# Editing a minibinder against a phage-related protein

The target was a phage-related protein from Pseudomonadota, possibly a single domain of it.

Target sequence: MSNAPKITINSAVETRTVTTSKGLPKAIYSQRATLETEAMRIQIEVECDGPDKGYPVGTVKEWDLVTDLVPGRFGVELARRMTLVDPQAGKAPQRQAA

Starting binder: SNIRMRKGLALLEKSIRLYKEGKSKKFAKYFIVGVYLLFGSEDEKIYEEAKKIIGKQEGKSLEEIRKNAEKLVKILRKALNQ

Here is the predicted structure of the unmutated complex.
């Protein structure tokens, strides 16, 4: 039953500016993506480090969730950045951004 | 071994707190991952009960999803803390 959660990249990198808690401007770079599991699919954002650091639209990745379950105040929580890896078992991605 | 269920419980409990804080995007992300962990559970009873509670998520409001999260938390607490 255990296909890894799947991520499909749906947009080019989008940039927004936020103000940090210290009042300084900070750019946030992200792409809209679809997160899919056996039970559900939702739209999320995948952050990256710059306007040229995103994945091409239509890229399919798996979420290495085990790596991103980190210690938190009440057990585990999700890391801010998602660790994305190529799909396993040599299978070509069959899904396209659509 | 109940590690997957304990992690699922923690994530679902956090999802409920995020909902109460008005953080709907994070709520949804934590919820889907919590359920994912339960759908991979080695405990067939928990897997089947999660399927019944989740059912069809299409069109459900965030409040309905939050209620499902609370039902799952109750089931998991009972299974883990008996």
């Amino acid at each position: 039953m255990s296909n890894a959660p799947k991520i499909t990249i749906n947009s080019a990198v989008e940039t927004r500016t936020v103000t940090t808690s210290k009042g300084l401007p900070k750019a946030i770079y992200s792409q809209r993506a679809t997160l899919e599991t056996e039970a559900m699919r939702i739209q999320i954002e995948v952050e990256c480090d710059g306007p040229d650091k995103g994945y091409p639209v239509g890229t399919v990745k798996e979420w290495d969730l085990v790596t991103d379950l980190v210690p938190g105040r009440f057990g585990v929580e999700l890391a801010r950045r998602m660790t994305l890896v190529d799909p396993q078992a040599g299978k070509a991605p069959q899904r396209q951004a659509a | 071994s109940n590690i997957r269920m304990r992690k699922g419980l923690a994530l679902l409990e956090k999802s409920i707190r995020l909902y109460k804080e008005g953080k709907s995007k994070k709520f949804a992300k934590y919820f889907i991952v919590g359920v994912y962990l339960l759908f991979g559970s080695e405990d067939e009873k928990i897997y089947e009960e999660a399927k019944k509670i989740i059912g069809k998520q299409e069109g459900k409001s965030l409040e309905e999803i939050r209620k499902n999260a609370e039902k799952l938390v109750k089931i998991l607490r009972k299974a883990l803390n008996q």

Every structure and outcome here was computed, with no affinity measurements to back the predictions.

## Step 1: K25->Q

Binder K25, on helix 2, only grazed target E45. Changing it to glutamine was predicted to be strongly deleterious relative to the starting design, which remained the baseline (the best design so far). Q25 lay against target I44 and E45 and hydrogen-bonded to the E45 backbone, so the local contacts did not explain the loss.

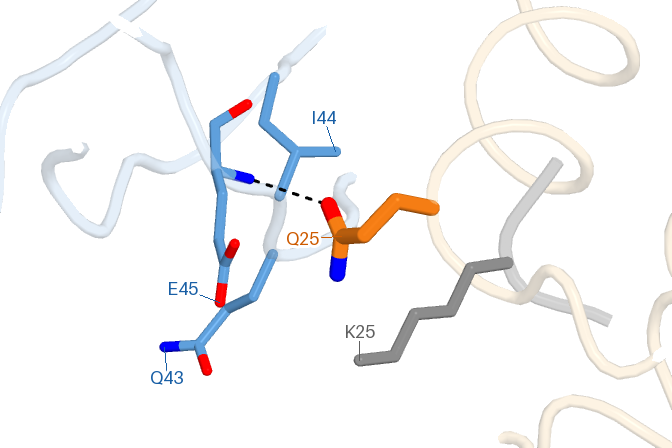
K25->Q beside target Q43, I44 and E45, with the old side chain gray, the new one orange and target residues blue. The close-ups each come from a single predicted structure, whose polar contacts are dashed; the text goes by what most predictions agree on, which may be fewer bonds.

## Step 2: Y30->F

This edit removed the hydroxyl from Y30, a helix 2 residue that rested on target E77 and L78 and hydrogen-bonded to the L78 backbone. The prediction was strongly deleterious, and Y30 stayed. The variant could not be placed reliably on the target. Since phenylalanine keeps the ring, the hydroxyl's hydrogen bond was probably an important anchor.

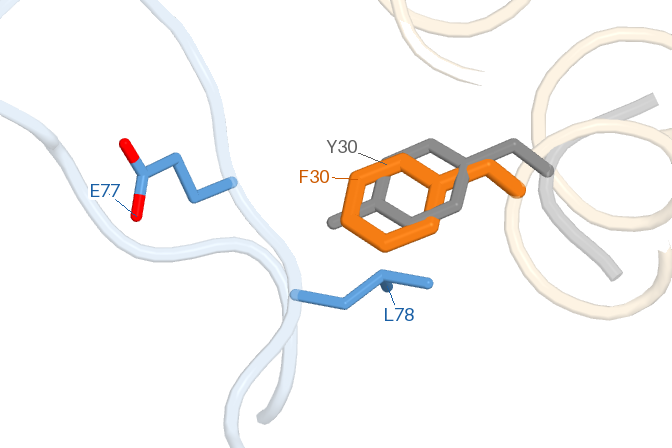
Y30->F next to target E77 and L78.

## Step 3: K29->Y

On helix 2, binder K29 leaned against target W63 and L78. Tyrosine here was predicted to be highly deleterious and was dropped. No dependable binding mode emerged, perhaps because a broad, rigid ring did not fit where lysine's slender chain had lain.

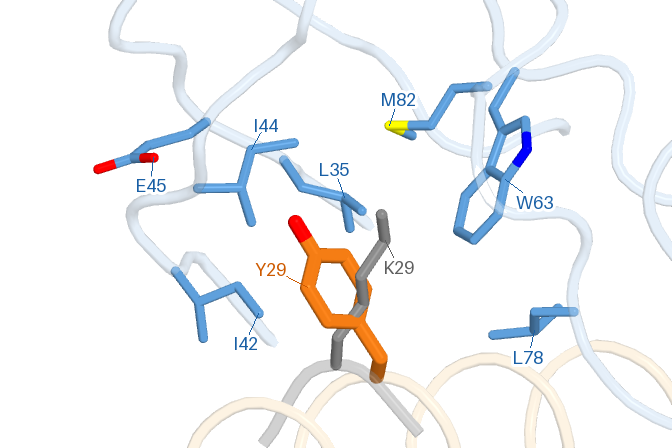
K29->Y among target residues including I42, I44, W63 and L78.

## Step 4: K29->S

The same lysine, lying on target W63 and L78, was next shortened to serine. This too was predicted to be strongly deleterious, leaving the baseline unchanged. The complex became uncertain. A small polar side chain probably could not replace the nonpolar contact made by lysine's methylene groups.

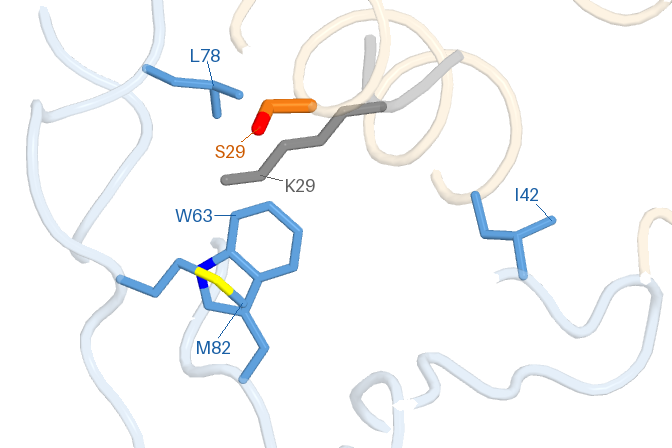
K29->S with target I42, W63, L78 and M82.

## Step 5: G59->E

G59 sat in a binder loop and had no consistent contact with the target. Glutamate was predicted to be beneficial, and the edit entered the baseline. E59 found no steady partner either, leaving the gain unexplained by contacts. Replacing a flexible glycine may have restrained the loop.

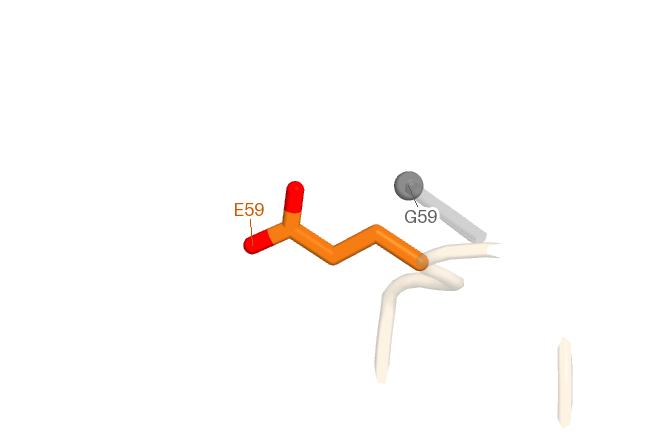
G59->E, with no target residue near enough to draw.

## Step 6: Q57->V

In the same loop, Q57, which rested against target M40, became valine. The edit was rejected, with a strongly deleterious prediction. The binder's position on the target was no longer well defined. Valine's branching near the backbone may have distorted the loop, or the site may have needed a polar amide.

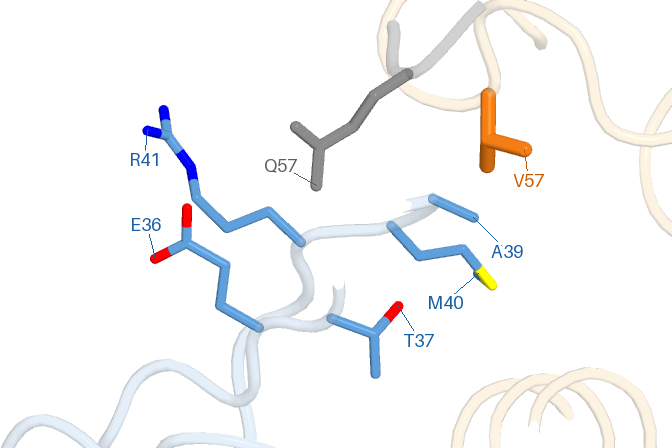
Q57->V near target T37, A39, M40 and R41.

## Step 7: V33->A

Helix 2 residue V33 nestled among target W63, L65 and L78. Trimming it to alanine was predicted to be deleterious, so valine was retained. A33 reached the same residues, but binder Y36 lost its hydrogen bond to the target N3 backbone and its contact with target T37. An underfilled hydrophobic patch may have let the helix shift.

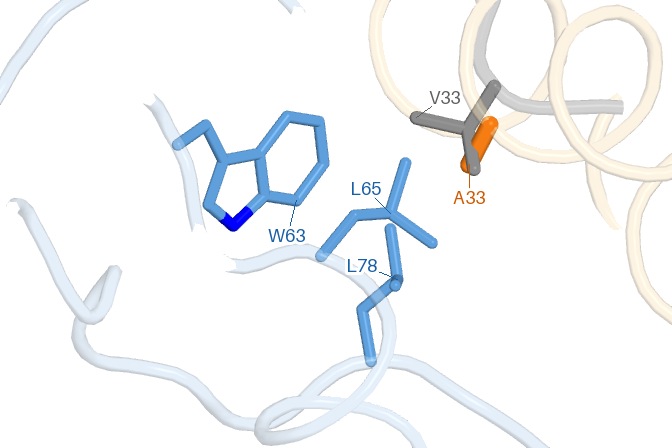
V33->A against target W63, L65 and L78.

## Step 8: V33->K

Lysine then replaced the valine facing target W63, L65 and L78. Its predicted effect was strongly deleterious, and the baseline held. There was no trustworthy bound arrangement, plausibly because burying a long, charged side chain among nonpolar residues is costly.

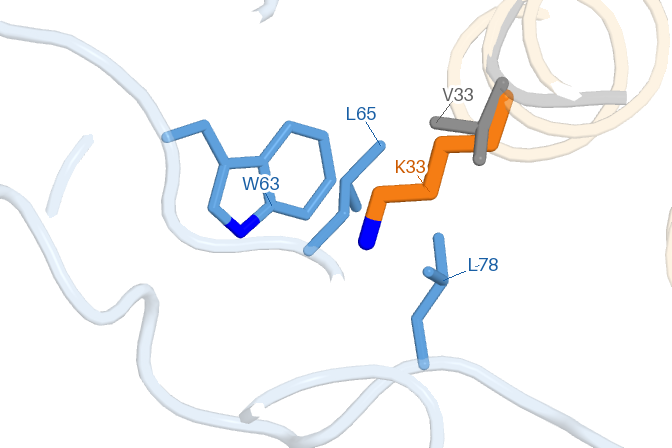
V33->K superimposed on the earlier design's pose, with target W63, L65 and L78.

## Step 9: I32->F, I54->V and Q57->N

Binder I32 on helix 2 contacted target L35, T37, M40 and I42. I54 on helix 3 brushed target A39, and loop residue Q57 met target M40. Together the edits were predicted to be neutral, and none was kept.

F32 retained isoleucine's partners and added target P5 and E36. V54 settled on target M40, which N57 only skimmed. Elsewhere, binder F31 lost target M40 and binder F39 lost target E38. Gains and losses may have cancelled, although the individual effects could not be separated.

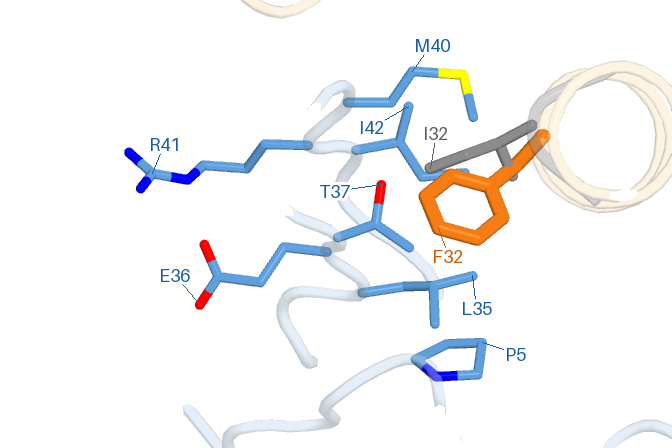
I32->F surrounded by target P5, L35, E36, T37, M40 and I42.

## Step 10: K29->I, L62->Y and I65->M

In this baseline, binder K29 touched target W63, L78 and M82, while L62 and I65 on helix 4 made no lasting target contacts. The combination was predicted to be beneficial and became the new baseline.

I29 sat against target I44 and W63, M65 just reached target I42, and Y62 had no steady target partner. Binder Y36 lost its hydrogen bond to the target N3 backbone. An aliphatic residue at position 29 would fit the earlier tyrosine and serine results, since it offers nonpolar surface without a bulky ring. Still, no single edit could be credited.

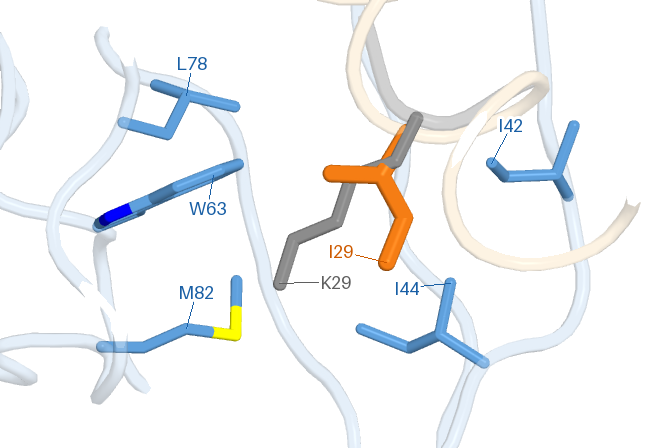
K29->I alongside target I42, I44, W63, L78 and M82.

## Step 11: E59->N

Loop residue E59 by now made glancing contact with target R41. Swapping it for asparagine was predicted to be neutral, and glutamate stayed. N59 had no persistent target contact, while binder Y36 regained its bond to the target N3 backbone. Negative charge at position 59 therefore seemed unnecessary in this background.

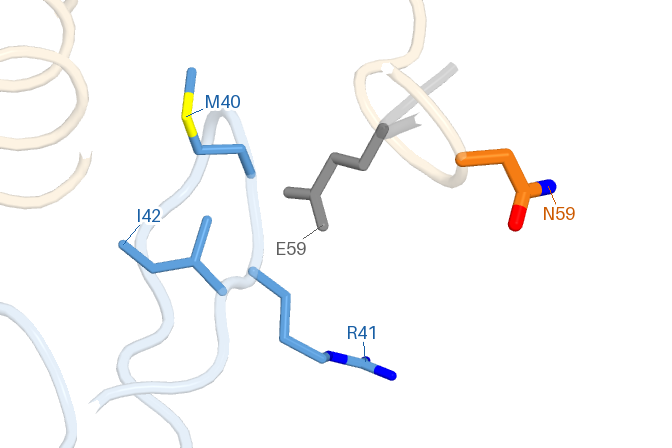
E59->N near target M40, R41 and I42.

## Step 12: L11->W, I29->V and Y36->L

Binder L11 on helix 1 lay on target L69, V76 and E77. On helix 2, I29 met target I44 and W63, and Y36 met target P5, T37 and L65. The set was predicted to be strongly deleterious and was discarded.

The variant yielded no convincing complex. Tryptophan may have crowded its site, or the smaller valine and leucine may have left gaps, but the cause could not be assigned to one edit.

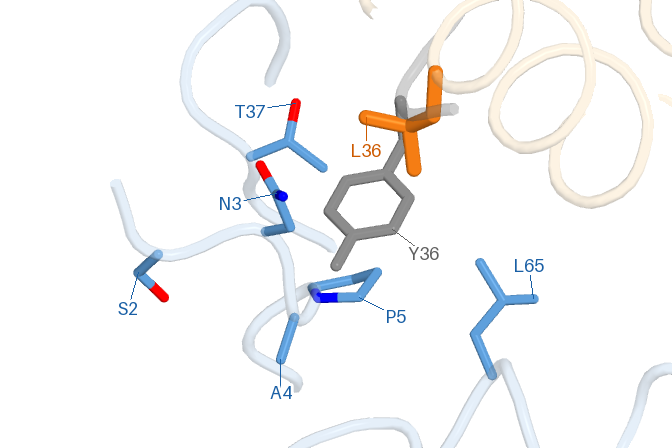
Y36->L with target N3, P5, T37 and L65.

## Step 13: K25->E

Binder K25 now formed a salt bridge with target E45, and this edit reversed its charge. The prediction came out neutral, so the baseline kept lysine. E25 contacted target I44 and hydrogen-bonded to the target E45 backbone, suggesting that the salt bridge was replaceable. Glutamine had made similar contacts in step 1 yet fared much worse on a different baseline, a contrast those contacts did not explain.

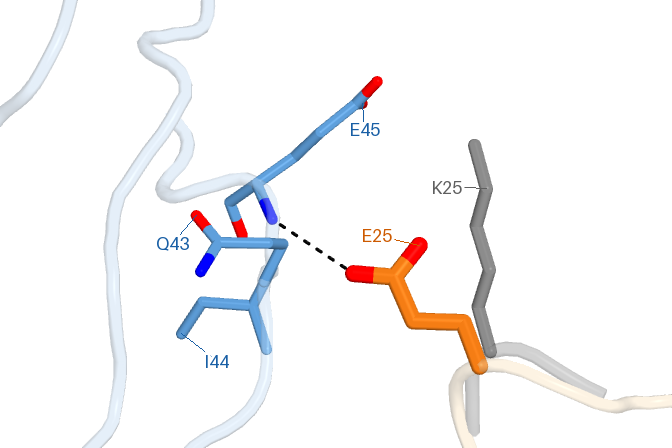
K25->E beside target Q43, I44 and E45.

## Step 14: I54->L

I54, on helix 3 and in faint contact with target A39, was exchanged for its isomer leucine. This was predicted to be neutral and was not carried forward. L54 touched A39 just as lightly, and binder Y36 recovered its bond to the target N3 backbone. This peripheral site appeared to tolerate different aliphatic shapes.

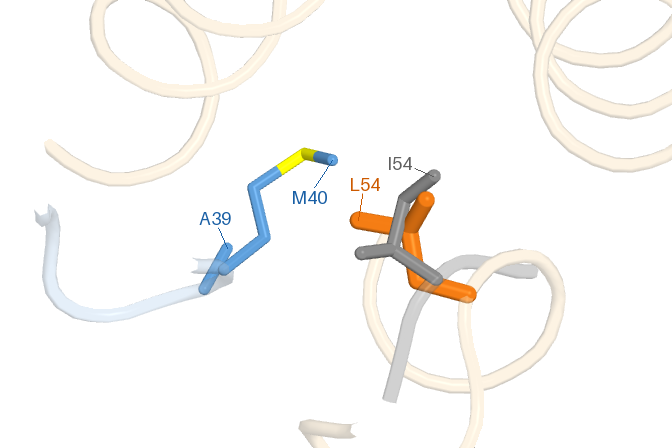
I54->L by target A39 and M40.

## Step 15: F31->E

The ring of binder F31, on helix 2, rested on target M40. Glutamate in its place was predicted to be beneficial and joined the baseline.

E31 still contacted M40, and the new interactions appeared in the loop. Binder Q57 hydrogen-bonded to target R41, while binder E59 lay against target Q43 and hydrogen-bonded to it. Removing the bulky ring may have let the loop approach this target strand.

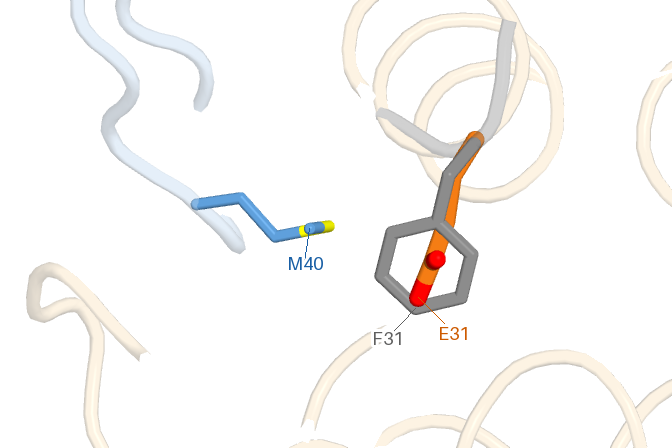
F31->E next to target M40.

## Step 16: Y30->Q, F39->L and E58->S

Binder Y30 contacted target E77 and L78 and bonded to the L78 backbone. F39, further along helix 2, covered target E38 and A39, and loop residue E58 grazed target R41. These edits were jointly predicted to be highly deleterious, and the baseline stood.

No reliable placement was found. Given step 2, losing the tyrosine was a likely cause, though the other edits may have contributed.

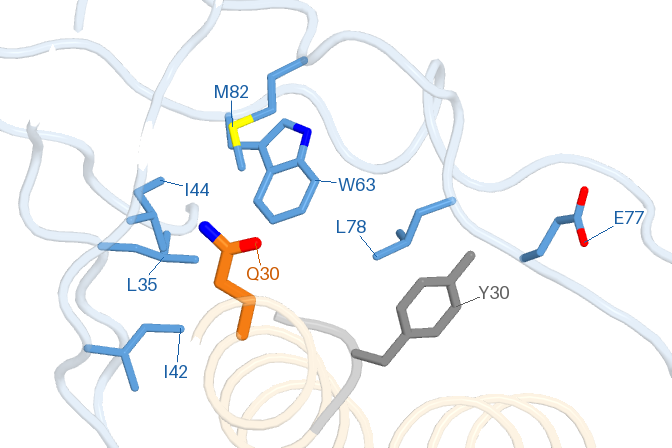
Y30->Q overlaid on the earlier design's pose, with target residues including W63, E77 and L78.

## The resulting design

The best design came from step 15 and carried K29->I, F31->E, G59->E, L62->Y and I65->M. Together these edits were predicted to be strongly beneficial relative to the start, and the interface was modelled with confidence.

Final binder: SNIRMRKGLALLEKSIRLYKEGKSKKFAIYEIVGVYLLFGSEDEKIYEEAKKIIGKQEEKSYEEMRKNAEKLVKILRKALNQ

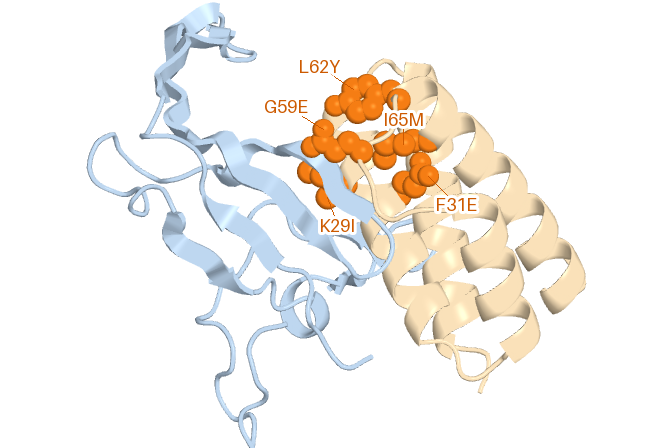
The final complex, with the target pale blue, the binder pale orange and side chains that differ from the start as orange spheres.

## What the predictions favored

Binder helix 2 carried the core of the modelled interface. The predictions favored aliphatic side chains against the target's hydrophobic surface: I29 on target I44 and W63, I32 among target L35, T37, M40 and I42, and V33 among target W63, L65 and L78. Binder Y30 and Y36 combined ring contacts with hydrogen bonds to the backbones of target L78 and N3, respectively. The Y30 hydroxyl looked critical, whereas the Y36 bond came and went without tracking the outcome.

On helix 1, L11 covered target L69 and V76, and K14 paired with target E77, though neither was tested alone. On the other flank, the predictions favored glutamate over phenylalanine at binder position 31, with the polar loop residues Q57 and E59 reaching target R41 and Q43.

The binder changes they disfavored were removing the Y30 hydroxyl, shrinking or charging V33, and placing tyrosine or serine at 29, valine at 57 or, in the starting background, glutamine at 25. Extra contacts at an edited residue did not by themselves signal better predicted binding.